Target, the C-terminal domain of the replication initiator protein DnaA, from a marine sediment metagenome: MTTSWIAIRPQLVLKNVAEYYGFTMAVLCSRVKYKEIVRARDAFVWLARERKSMSWPSIGRVLNKHHTTCMAAHHRAQKLIQTDPLFSQEILFIEALLEAPPAYYTAIAIH
Starting antibody, heavy variable domain followed by light variable domain: VH: QVQLVQSGAEVRKPGASVKVSCKASGDFFKFYEYSWVRQAPGQGLEWMGSIIPIFGSTAYAQKFQGRVTITADESTSTAYMELSSLRSEDTAIYYCARELFGLIDDGSWGKGTLVTVSS VL: DIQMTQSPSTLSASIGDRVTITCRASEGIEKWLAWYQQKPGKAPKLLIYKASKLASGAPSRFSGSGSGTDFTLTISSLQPDDFATYYCQQYYSPPQTFGGGTKLEIK

In silico complex, binder last:
Amino acid sequence: MTTSWIAIRPQLVLKNVAEYYGFTMAVLCSRVKYKEIVRARDAFVWLARERKSMSWPSIGRVLNKHHTTCMAAHHRAQKLIQTDPLFSQEILFIEALLEAPPAYYTAIAIH
Amino acid sequence: QVQLVQSGAEVRKPGASVKVSCKASGDFFKFYEYSWVRQAPGQGLEWMGSIIPIFGSTAYAQKFQGRVTITADESTSTAYMELSSLRSEDTAIYYCARELFGLIDDGSWGKGTLVTVSS
Amino acid sequence: DIQMTQSPSTLSASIGDRVTITCRASEGIEKWLAWYQQKPGKAPKLLIYKASKLASGAPSRFSGSGSGTDFTLTISSLQPDDFATYYCQQYYSPPQTFGGGTKLEIK
Repeated sequence: MTTSWIAIRPQLVLKNVAEYYGFTMAVLCSRVKYKEIVRARDAFVWLARERKSMSWPSIGRVLNKHHTTCMAAHHRAQKLIQTDPLFSQEILFIEALLEAPPAYYTAIAIH
Repeated sequence: QVQLVQSGAEVRKPGASVKVSCKASGDFFKFYEYSWVRQAPGQGLEWMGSIIPIFGSTAYAQKFQGRVTITADESTSTAYMELSSLRSEDTAIYYCARELFGLIDDGSWGKGTLVTVSS
Repeated sequence: DIQMTQSPSTLSASIGDRVTITCRASEGIEKWLAWYQQKPGKAPKLLIYKASKLASGAPSRFSGSGSGTDFTLTISSLQPDDFATYYCQQYYSPPQTFGGGTKLEIK
């Protein structure tokens, strides 16, 4: 089968989500509530929950957020996937990047 | 489901340049990798290079470094390949292809553009 | 650059035969290998990706196996439609490279 998401470290997922949206991991873990940062957090929570099967408390520890904040983020992401084709494409792109050969991943991240 | 529409056949003299276009019909053009692959008459497939528009990043095969330029225009959903200093050995069909790293399984290809280089 | 060596260059087989085509990488590429089918005058068509995953629209008689440096494409029961040239391609690292091709001729 393809790359196991269990083997992908949660911090690597967070790093790639942050970089795609133009932020740092530190910004995503901060208390800043800009809509663009909230969108990036929502994408991370969705991937962590749906692809890595992480518990709400585990997601919270990675994001520095209370588990109920993570549940709300997941709910928003689920609605975005149904209603925002761009968000769905962004998720697909980040999934593909994390499943890509390491050499592609490294080359893309540098640029 | 994406359709890649390539520009028409070209004839050039040695030393000239040629620019081939590849228009993608679907949405979200910038999220995909667009590769250029050529095939000389009776020969195999030869990868030339690629572009990922969302990152603006390109990669080229060493053989073509310095002669090939691959670009993309997001506003028209079109990728371009320009090959300069043409030689008779550059006579080939030039294909564009779309993929997303290896997750997408549709492997869409254009129908090819014949470029003939003759004196 | 990673060199891809395909064998055989030409293969003759009868309808119904089990056909195996091989591809060897000059260095380890894990599972990042694709197989393409090409008919005269047509663009290549993706059959297999990630060494063993069947592409959408590819017939189930095609299968791929291998990892590392040694890979195979298998056609379980050759059909008339399978007369074509087959290429492997590594996409482990740029520049992506193709094998030299295997022309499959129906006896």

DnaA starts chromosome replication in bacteria. Structures and outcomes here are all computed: wherever this text speaks of an effect on binding, it means a prediction, not a measurement. Residues are numbered sequentially along each chain, not by an antibody scheme.

The site on the target is mostly helical and largely nonpolar. Tyr20, Leu86, Phe93, Ala96, Leu97, Tyr104 and Ile108 offer greasy or aromatic surface, while Gln89, Glu90 and Glu99 add polar and acidic spots. The heavy chain covers most of it with its three binding loops, and the light chain reaches the stretch from Glu99 to Tyr104. "The parent sequence" always means the best design so far, and each variant is compared with it.

Light Lys50 sits in the second light-chain loop and forms a salt bridge with target Glu99. The mutation is light Lys50His. I'm worried it might wreck the predicted binding. Should I be?

Result: Yes, binding is predicted to worsen, by a plain margin, and the parent sequence stays. His50 makes no steady contact with the target. The likely reason is charge: lysine is reliably positive, whereas histidine is mostly neutral near neutral pH and is a poor replacement opposite an acid.

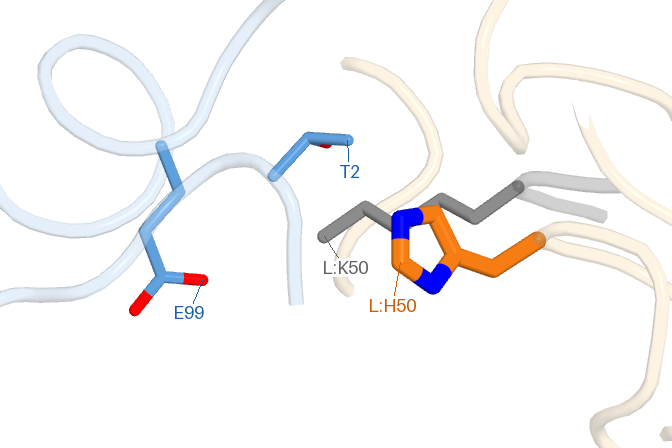
Close-up of light Lys50His, with the old side chain gray, the new one orange, and the target's Thr2 and Glu99 blue. Only one of the repeated predictions is pictured each time, with dashes for its possible hydrogen bonds; only those that persist from model to model count as bonds in the text.

The next variant carries two mutations, heavy Phe28His and light Lys31Arg. Heavy Phe28, in the first heavy-chain loop, packs against target Pro85, Leu86 and Gln89. Light Lys31, in the first light-chain loop, rests on target Thr2. Would you kindly let me know whether this variant is predicted to be an improvement on the parent sequence?

Result: No, a large step backward is predicted, and neither mutation is kept. The model cannot place this variant reliably on the target, so it offers no trustworthy new contacts. Histidine is more polar than phenylalanine and probably suits Pro85 and Leu86 less well, but the two changes came together and the blame cannot be divided.

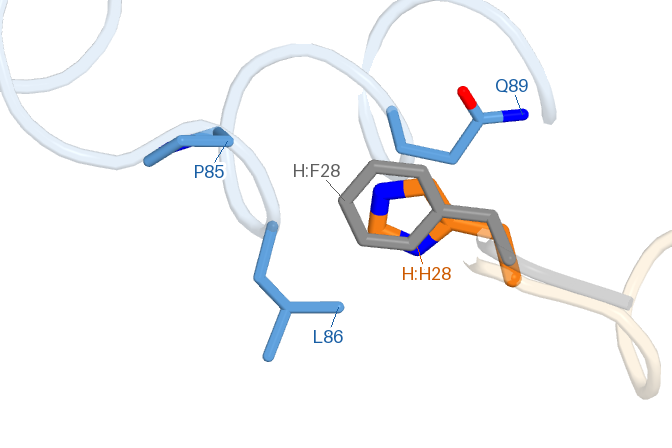
Close-up of heavy Phe28His, laid onto the earlier design's pose, with target Pro85, Leu86 and Gln89.

Heavy Phe101 lies in the third heavy-chain loop, against target Phe93, Ala96, Leu97, Ala100 and Ile108. The mutation is heavy Phe101Gln. Is this variant predicted to bind the target more tightly than the parent sequence?

Result: No; predicted binding is far weaker, and the parent sequence stands. No dependable pose emerges, so the new contacts are unknown. The likely reason is polarity: glutamine's amide would have to give up water to sit among nonpolar side chains.

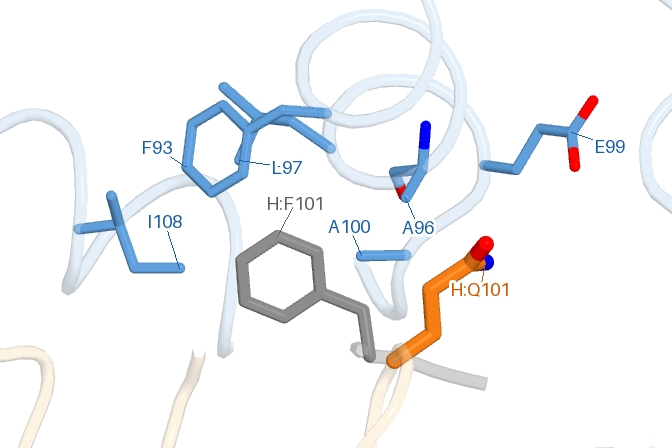
Close-up of heavy Phe101Gln, laid onto the earlier design's pose, with target Phe93, Ala96, Leu97, Glu99, Ala100 and Ile108.

Light Pro94, in the third light-chain loop, packs against target Tyr104. The mutation is light Pro94Ser. Had the designers chosen it, would the binder be expected to hold the target more firmly?

Result: Yes, more firmly, by a plain predicted margin, so light Pro94Ser joins the parent sequence. Ser94 itself does little, coming only lightly against target Ala103. Its neighbor, light Tyr92, now packs on target Pro102 and forms a backbone-to-backbone hydrogen bond with Ala103, while heavy Ile52 loses its contact with Ile108. Serine restrains a loop less than proline does, which may let Tyr92 settle.

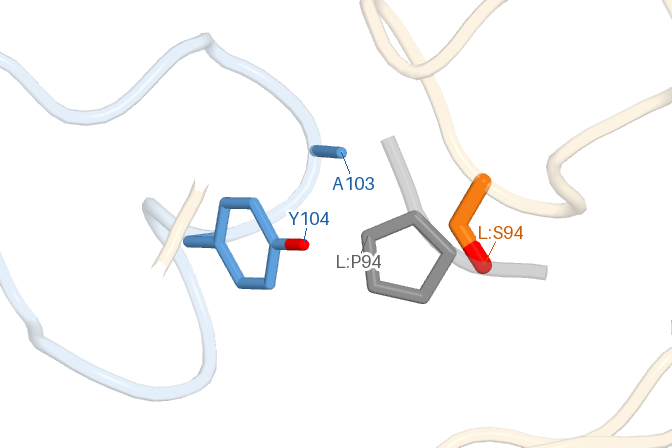
Close-up of light Pro94Ser with target Ala103 and Tyr104.

Heavy Phe31, in the first heavy-chain loop, packs on target Tyr20, Leu86, Gln89 and Phe93. The mutation is heavy Phe31Tyr, which adds one hydroxyl group. I'm worried it might wreck the predicted binding. Should I be?

Result: Yes, binding is predicted to worsen plainly, and Phe31 stays. Yet Tyr31 keeps all four packing contacts and gains a hydrogen bond to target Tyr20, while heavy Leu100 and Phe101 pick up contacts with Phe93 and Ala100. The contacts do not explain this loss.

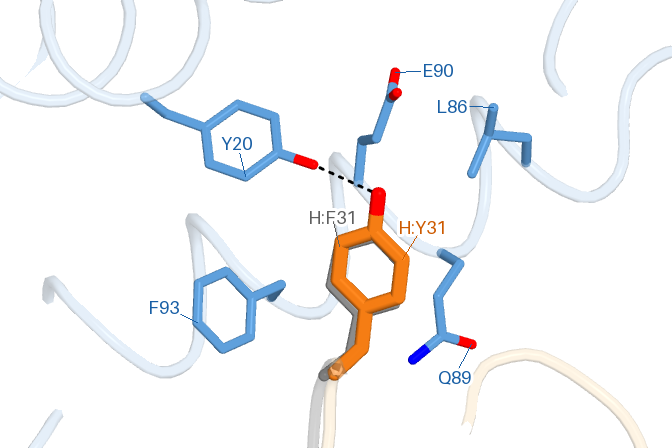
Close-up of heavy Phe31Tyr with target Tyr20, Leu86, Gln89, Glu90 and Phe93.

Two mutations come together in the second heavy-chain loop, heavy Phe55Glu and heavy Ser57Leu. Phe55 packs on target Phe93, Leu97 and Ile108, and Ser57 packs on Ala107. Would you kindly let me know whether this variant is predicted to be an improvement on the parent sequence?

Result: No, it is predicted to be much worse, and both mutations are dropped. The model finds no reliable placement. Glutamate would bring a negative charge to a nonpolar patch, a likely source of trouble, though the part played by Ser57Leu cannot be separated.

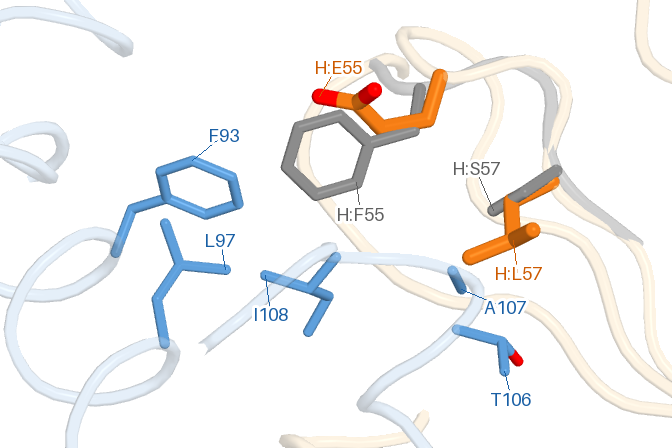
Close-up of heavy Phe55Glu and Ser57Leu, laid onto the earlier design's pose, with target Phe93, Leu97, Thr106, Ala107 and Ile108.

Next come heavy Phe28Leu and heavy Tyr32Ser, both in the first heavy-chain loop. Phe28 still packs on target Pro85, Leu86 and Gln89. Tyr32 packs on Gln89 and hydrogen-bonds to it. Is this variant predicted to bind the target more tightly than the parent sequence?

Result: No; predicted binding is far weaker, and the parent sequence is unchanged. Again no pose can be trusted. Both replacements are smaller and lack an aromatic ring, so lost contact area is a plausible cause, but this variant alone cannot say which position matters more.

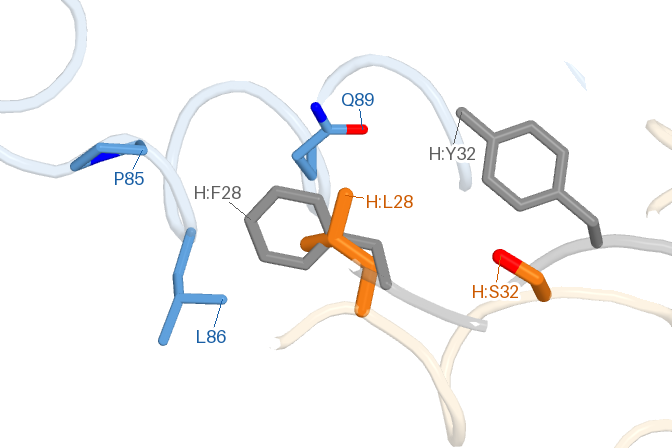
Close-up of heavy Phe28Leu and Tyr32Ser with target Pro85, Leu86 and Gln89.

The next pair is heavy Glu33Val and heavy Ile52Leu, in the first and second heavy-chain loops. Glu33 hydrogen-bonds to target Tyr104 and packs on it, and Ile52 packs on the same tyrosine. Had the designers chosen this pair, would the binder be expected to hold the target more firmly?

Result: Yes, more firmly, by a plain predicted margin, and both mutations join the parent sequence. Val33 only grazes Tyr104, but Leu52 packs on target Phe93 and Ile108. Heavy Ile54 reaches Tyr20, and heavy Ser57 packs on Ile108 and hydrogen-bonds to its backbone. A few contacts made by heavy Phe55, Leu100 and Phe101 disappear. Removing a charge and placing leucine on greasy surface both fit this nonpolar site, but the two effects are not isolated.

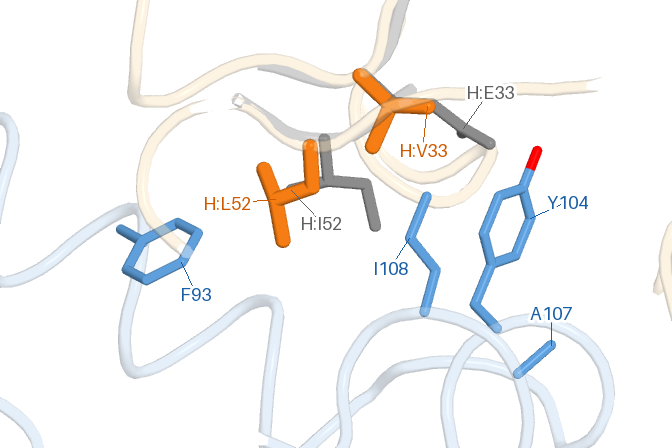
Close-up of heavy Glu33Val and Ile52Leu with target Phe93, Tyr104, Ala107 and Ile108.

Back to heavy Phe101, which now packs on target Ala96, Leu97, Ala100, Tyr104 and Ala109. The mutation is heavy Phe101Leu. I'm worried it might wreck the predicted binding. Should I be?

Result: No, it seems to leave predicted binding about where it was, and the parent sequence is retained. Leu101 packs on Phe93, Ala96, Leu97 and Tyr104. Heavy Tyr32 loses its contacts with Gln89, while small packing gains appear elsewhere. Leucine is still nonpolar, which probably lets it stand in for the ring.

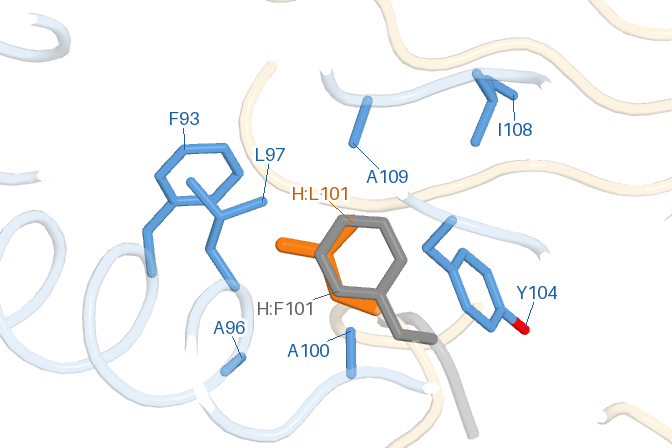
Close-up of heavy Phe101Leu with target Phe93, Ala96, Leu97, Ala100, Tyr104, Ile108 and Ala109.

At the same position, with the same old contacts, the mutation is now heavy Phe101Met. Would you kindly let me know whether this variant is predicted to be an improvement on the parent sequence?

Result: No, the two are predicted to be roughly equal, and Phe101 stays. Met101 packs on target Phe93, Ala96, Leu97 and Tyr104, just as leucine does. Light Tyr91 loses its packing on Pro101 and Tyr104, while heavy Val33 and Leu100 gain contacts. A flexible nonpolar chain also appears to satisfy this pocket.

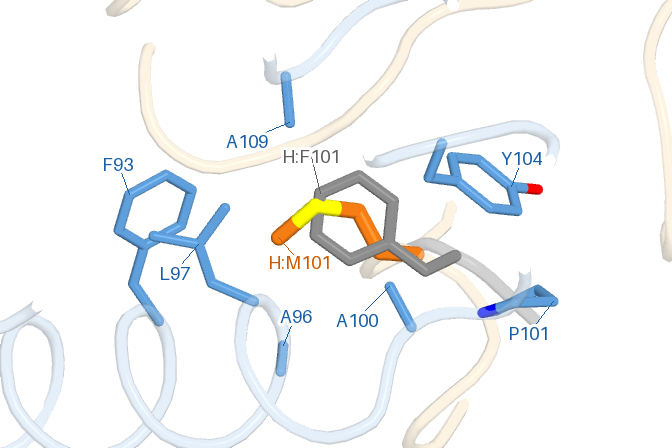
Close-up of heavy Phe101Met with target Phe93, Ala96, Leu97, Ala100, Pro101, Tyr104 and Ala109.

Two mutations now fall in the second heavy-chain loop, heavy Ser50Tyr and heavy Leu52Ala. Ser50 only brushes target Ile108, while Leu52 packs on Phe93 and Ile108. Is this variant predicted to bind the target more tightly than the parent sequence?

Result: No, predicted binding is essentially unchanged, and neither mutation is kept. Tyr50 packs on target Tyr104 and Ala107 and hydrogen-bonds to the backbone of Ala103, whereas Ala52 makes no steady contact. Heavy Ser57 shifts its hydrogen bond from the backbone of Ile108 to that of Ala107. The large new side chain may offset the shortened one, though neither was tried alone.

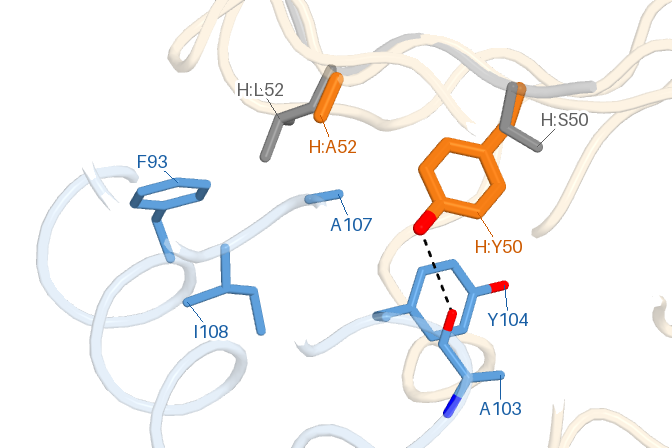
Close-up of heavy Ser50Tyr and Leu52Ala with target Phe93, Ala103, Tyr104, Ala107 and Ile108.

Heavy Leu103, in the third heavy-chain loop, packs on target Ala96 and Glu99. The mutation is heavy Leu103Lys. Had the designers chosen it, would the binder be expected to hold the target more firmly?

Result: No, about as firmly as before, so Leu103 remains. Lys103 forms salt bridges with target Glu95 and Glu99 and packs on Leu92, Glu95 and Ala96, but it also comes near the positive charge of target Arg51. That repulsion, with the cost of stripping water from a charge, may cancel the gain.

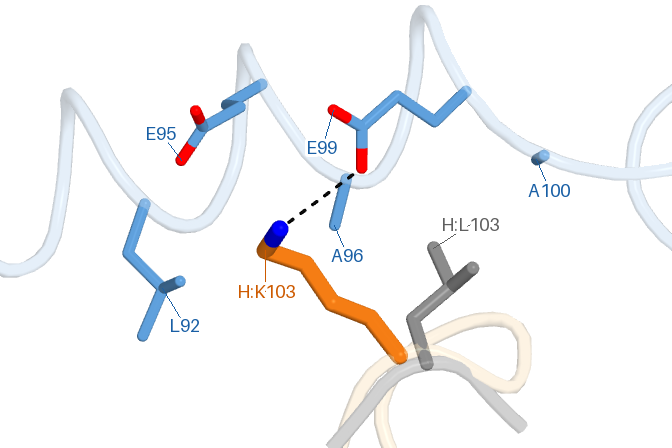
Close-up of heavy Leu103Lys with target Leu92, Glu95, Ala96, Glu99 and Ala100.

Heavy Tyr32 again packs on target Gln89 and hydrogen-bonds to it. This time it changes alone, in the mutation heavy Tyr32Ala. I'm worried it might wreck the predicted binding. Should I be?

Result: Yes, binding is predicted to worsen greatly, and Tyr32 stays. Ala32 makes no steady contact with the target, and heavy Phe55, Ser57 and Leu100 each lose a packing contact too. Alanine has neither the ring nor the hydroxyl, so it probably cannot replace what tyrosine gives Gln89.

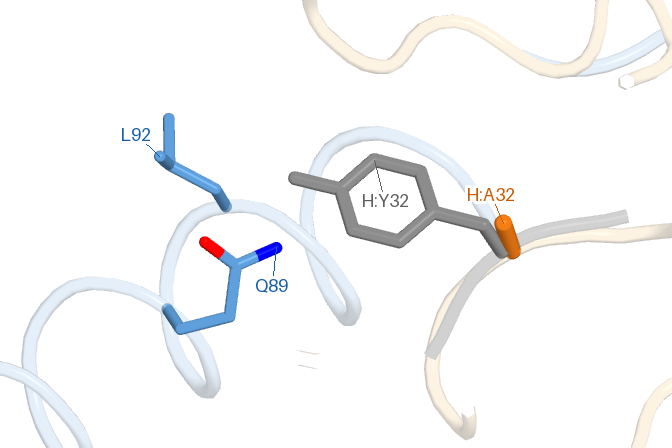
Close-up of heavy Tyr32Ala with target Gln89 and Leu92.

The next variant combines heavy Tyr32Lys with light Ser94Arg. Tyr32 has the same contacts with Gln89, and light Ser94 lies lightly against target Ala103. Would you kindly let me know whether this variant is predicted to be an improvement on the parent sequence?

Result: No, a large step backward is predicted, and both mutations are dropped. The model settles on no believable pose. Lysine is long but has no aromatic ring, so losing Tyr32 is a likely contributor; what Arg94 does cannot be told apart.

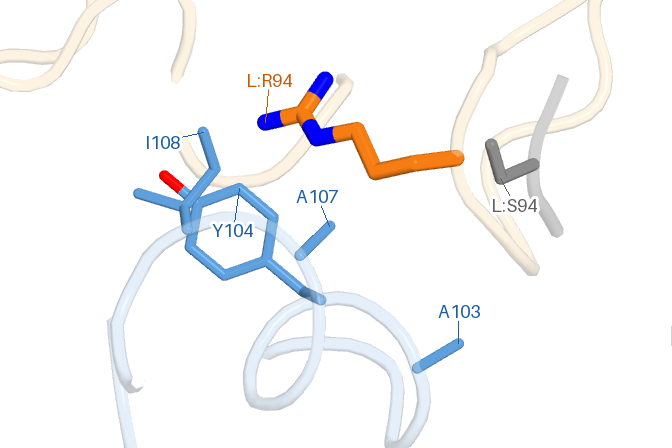
Close-up of light Ser94Arg with target Ala103, Tyr104, Ala107 and Ile108.

Heavy Phe31Tyr returns, now in the current parent sequence, where Phe31 packs on target Tyr20, Leu86, Gln89, Glu90 and Phe93. Is this variant predicted to bind the target more tightly than the parent sequence?

Result: No, predicted binding is essentially unchanged, and Phe31 is kept. Tyr31 again hydrogen-bonds to Tyr20, but its packing on Glu90 goes, as does heavy Ile54's packing on Tyr20. The added hydroxyl probably brings no net benefit; why it looked harmful in the earlier background remains unclear.

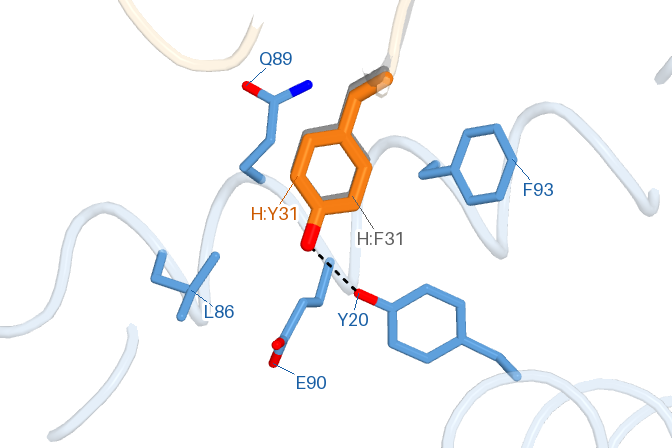
Close-up of heavy Phe31Tyr with target Tyr20, Leu86, Gln89, Glu90 and Phe93.

The best design overall therefore carries light Pro94Ser, heavy Glu33Val and heavy Ile52Leu, and it is predicted to bind far better than the starting antibody: VH: QVQLVQSGAEVRKPGASVKVSCKASGDFFKFYVYSWVRQAPGQGLEWMGSILPIFGSTAYAQKFQGRVTITADESTSTAYMELSSLRSEDTAIYYCARELFGLIDDGSWGKGTLVTVSS VL: DIQMTQSPSTLSASIGDRVTITCRASEGIEKWLAWYQQKPGKAPKLLIYKASKLASGAPSRFSGSGSGTDFTLTISSLQPDDFATYYCQQYYSSPQTFGGGTKLEIK

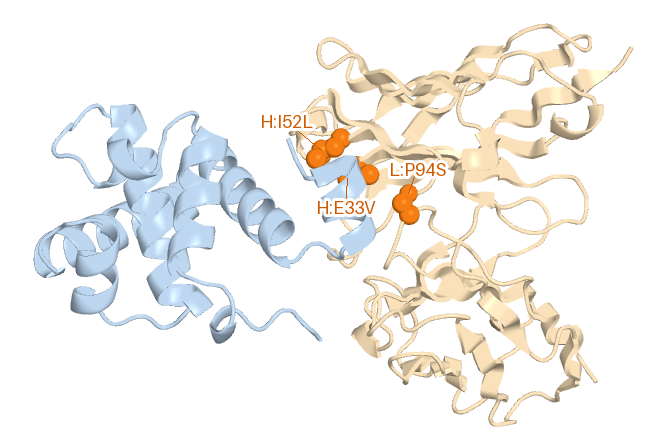
The whole final complex, with the target pale blue, the binder pale orange, and the side chains that differ from the start shown as orange spheres.

What does this target want from a binder? The predictions favor a mostly nonpolar heavy-chain surface with a few well-placed polar contacts. Position 32 of the heavy chain has the clearest demand: tyrosine, for target Gln89, since alanine alone is costly and the variants with serine or lysine there also fail. Position 101 wants a nonpolar side chain, and phenylalanine, leucine and methionine serve about equally, but glutamine does not. Position 31 accepts phenylalanine, with no gain from tyrosine.

Leucine at heavy 52 and valine at heavy 33 are favored as a pair. Heavy 28 and 55 hold aromatic rings against nonpolar surface; keeping them is prudent, though their replacements were tested only alongside other mutations. At heavy 103, leucine and lysine look interchangeable. On the light chain, the predictions favor lysine at 50 to face target Glu99, and serine over proline at 94. Above all, avoid putting polar or charged groups against the greasy surface around Phe93, Ala96 and Leu97 unless they find a partner there, and even a new salt bridge may bring no net gain.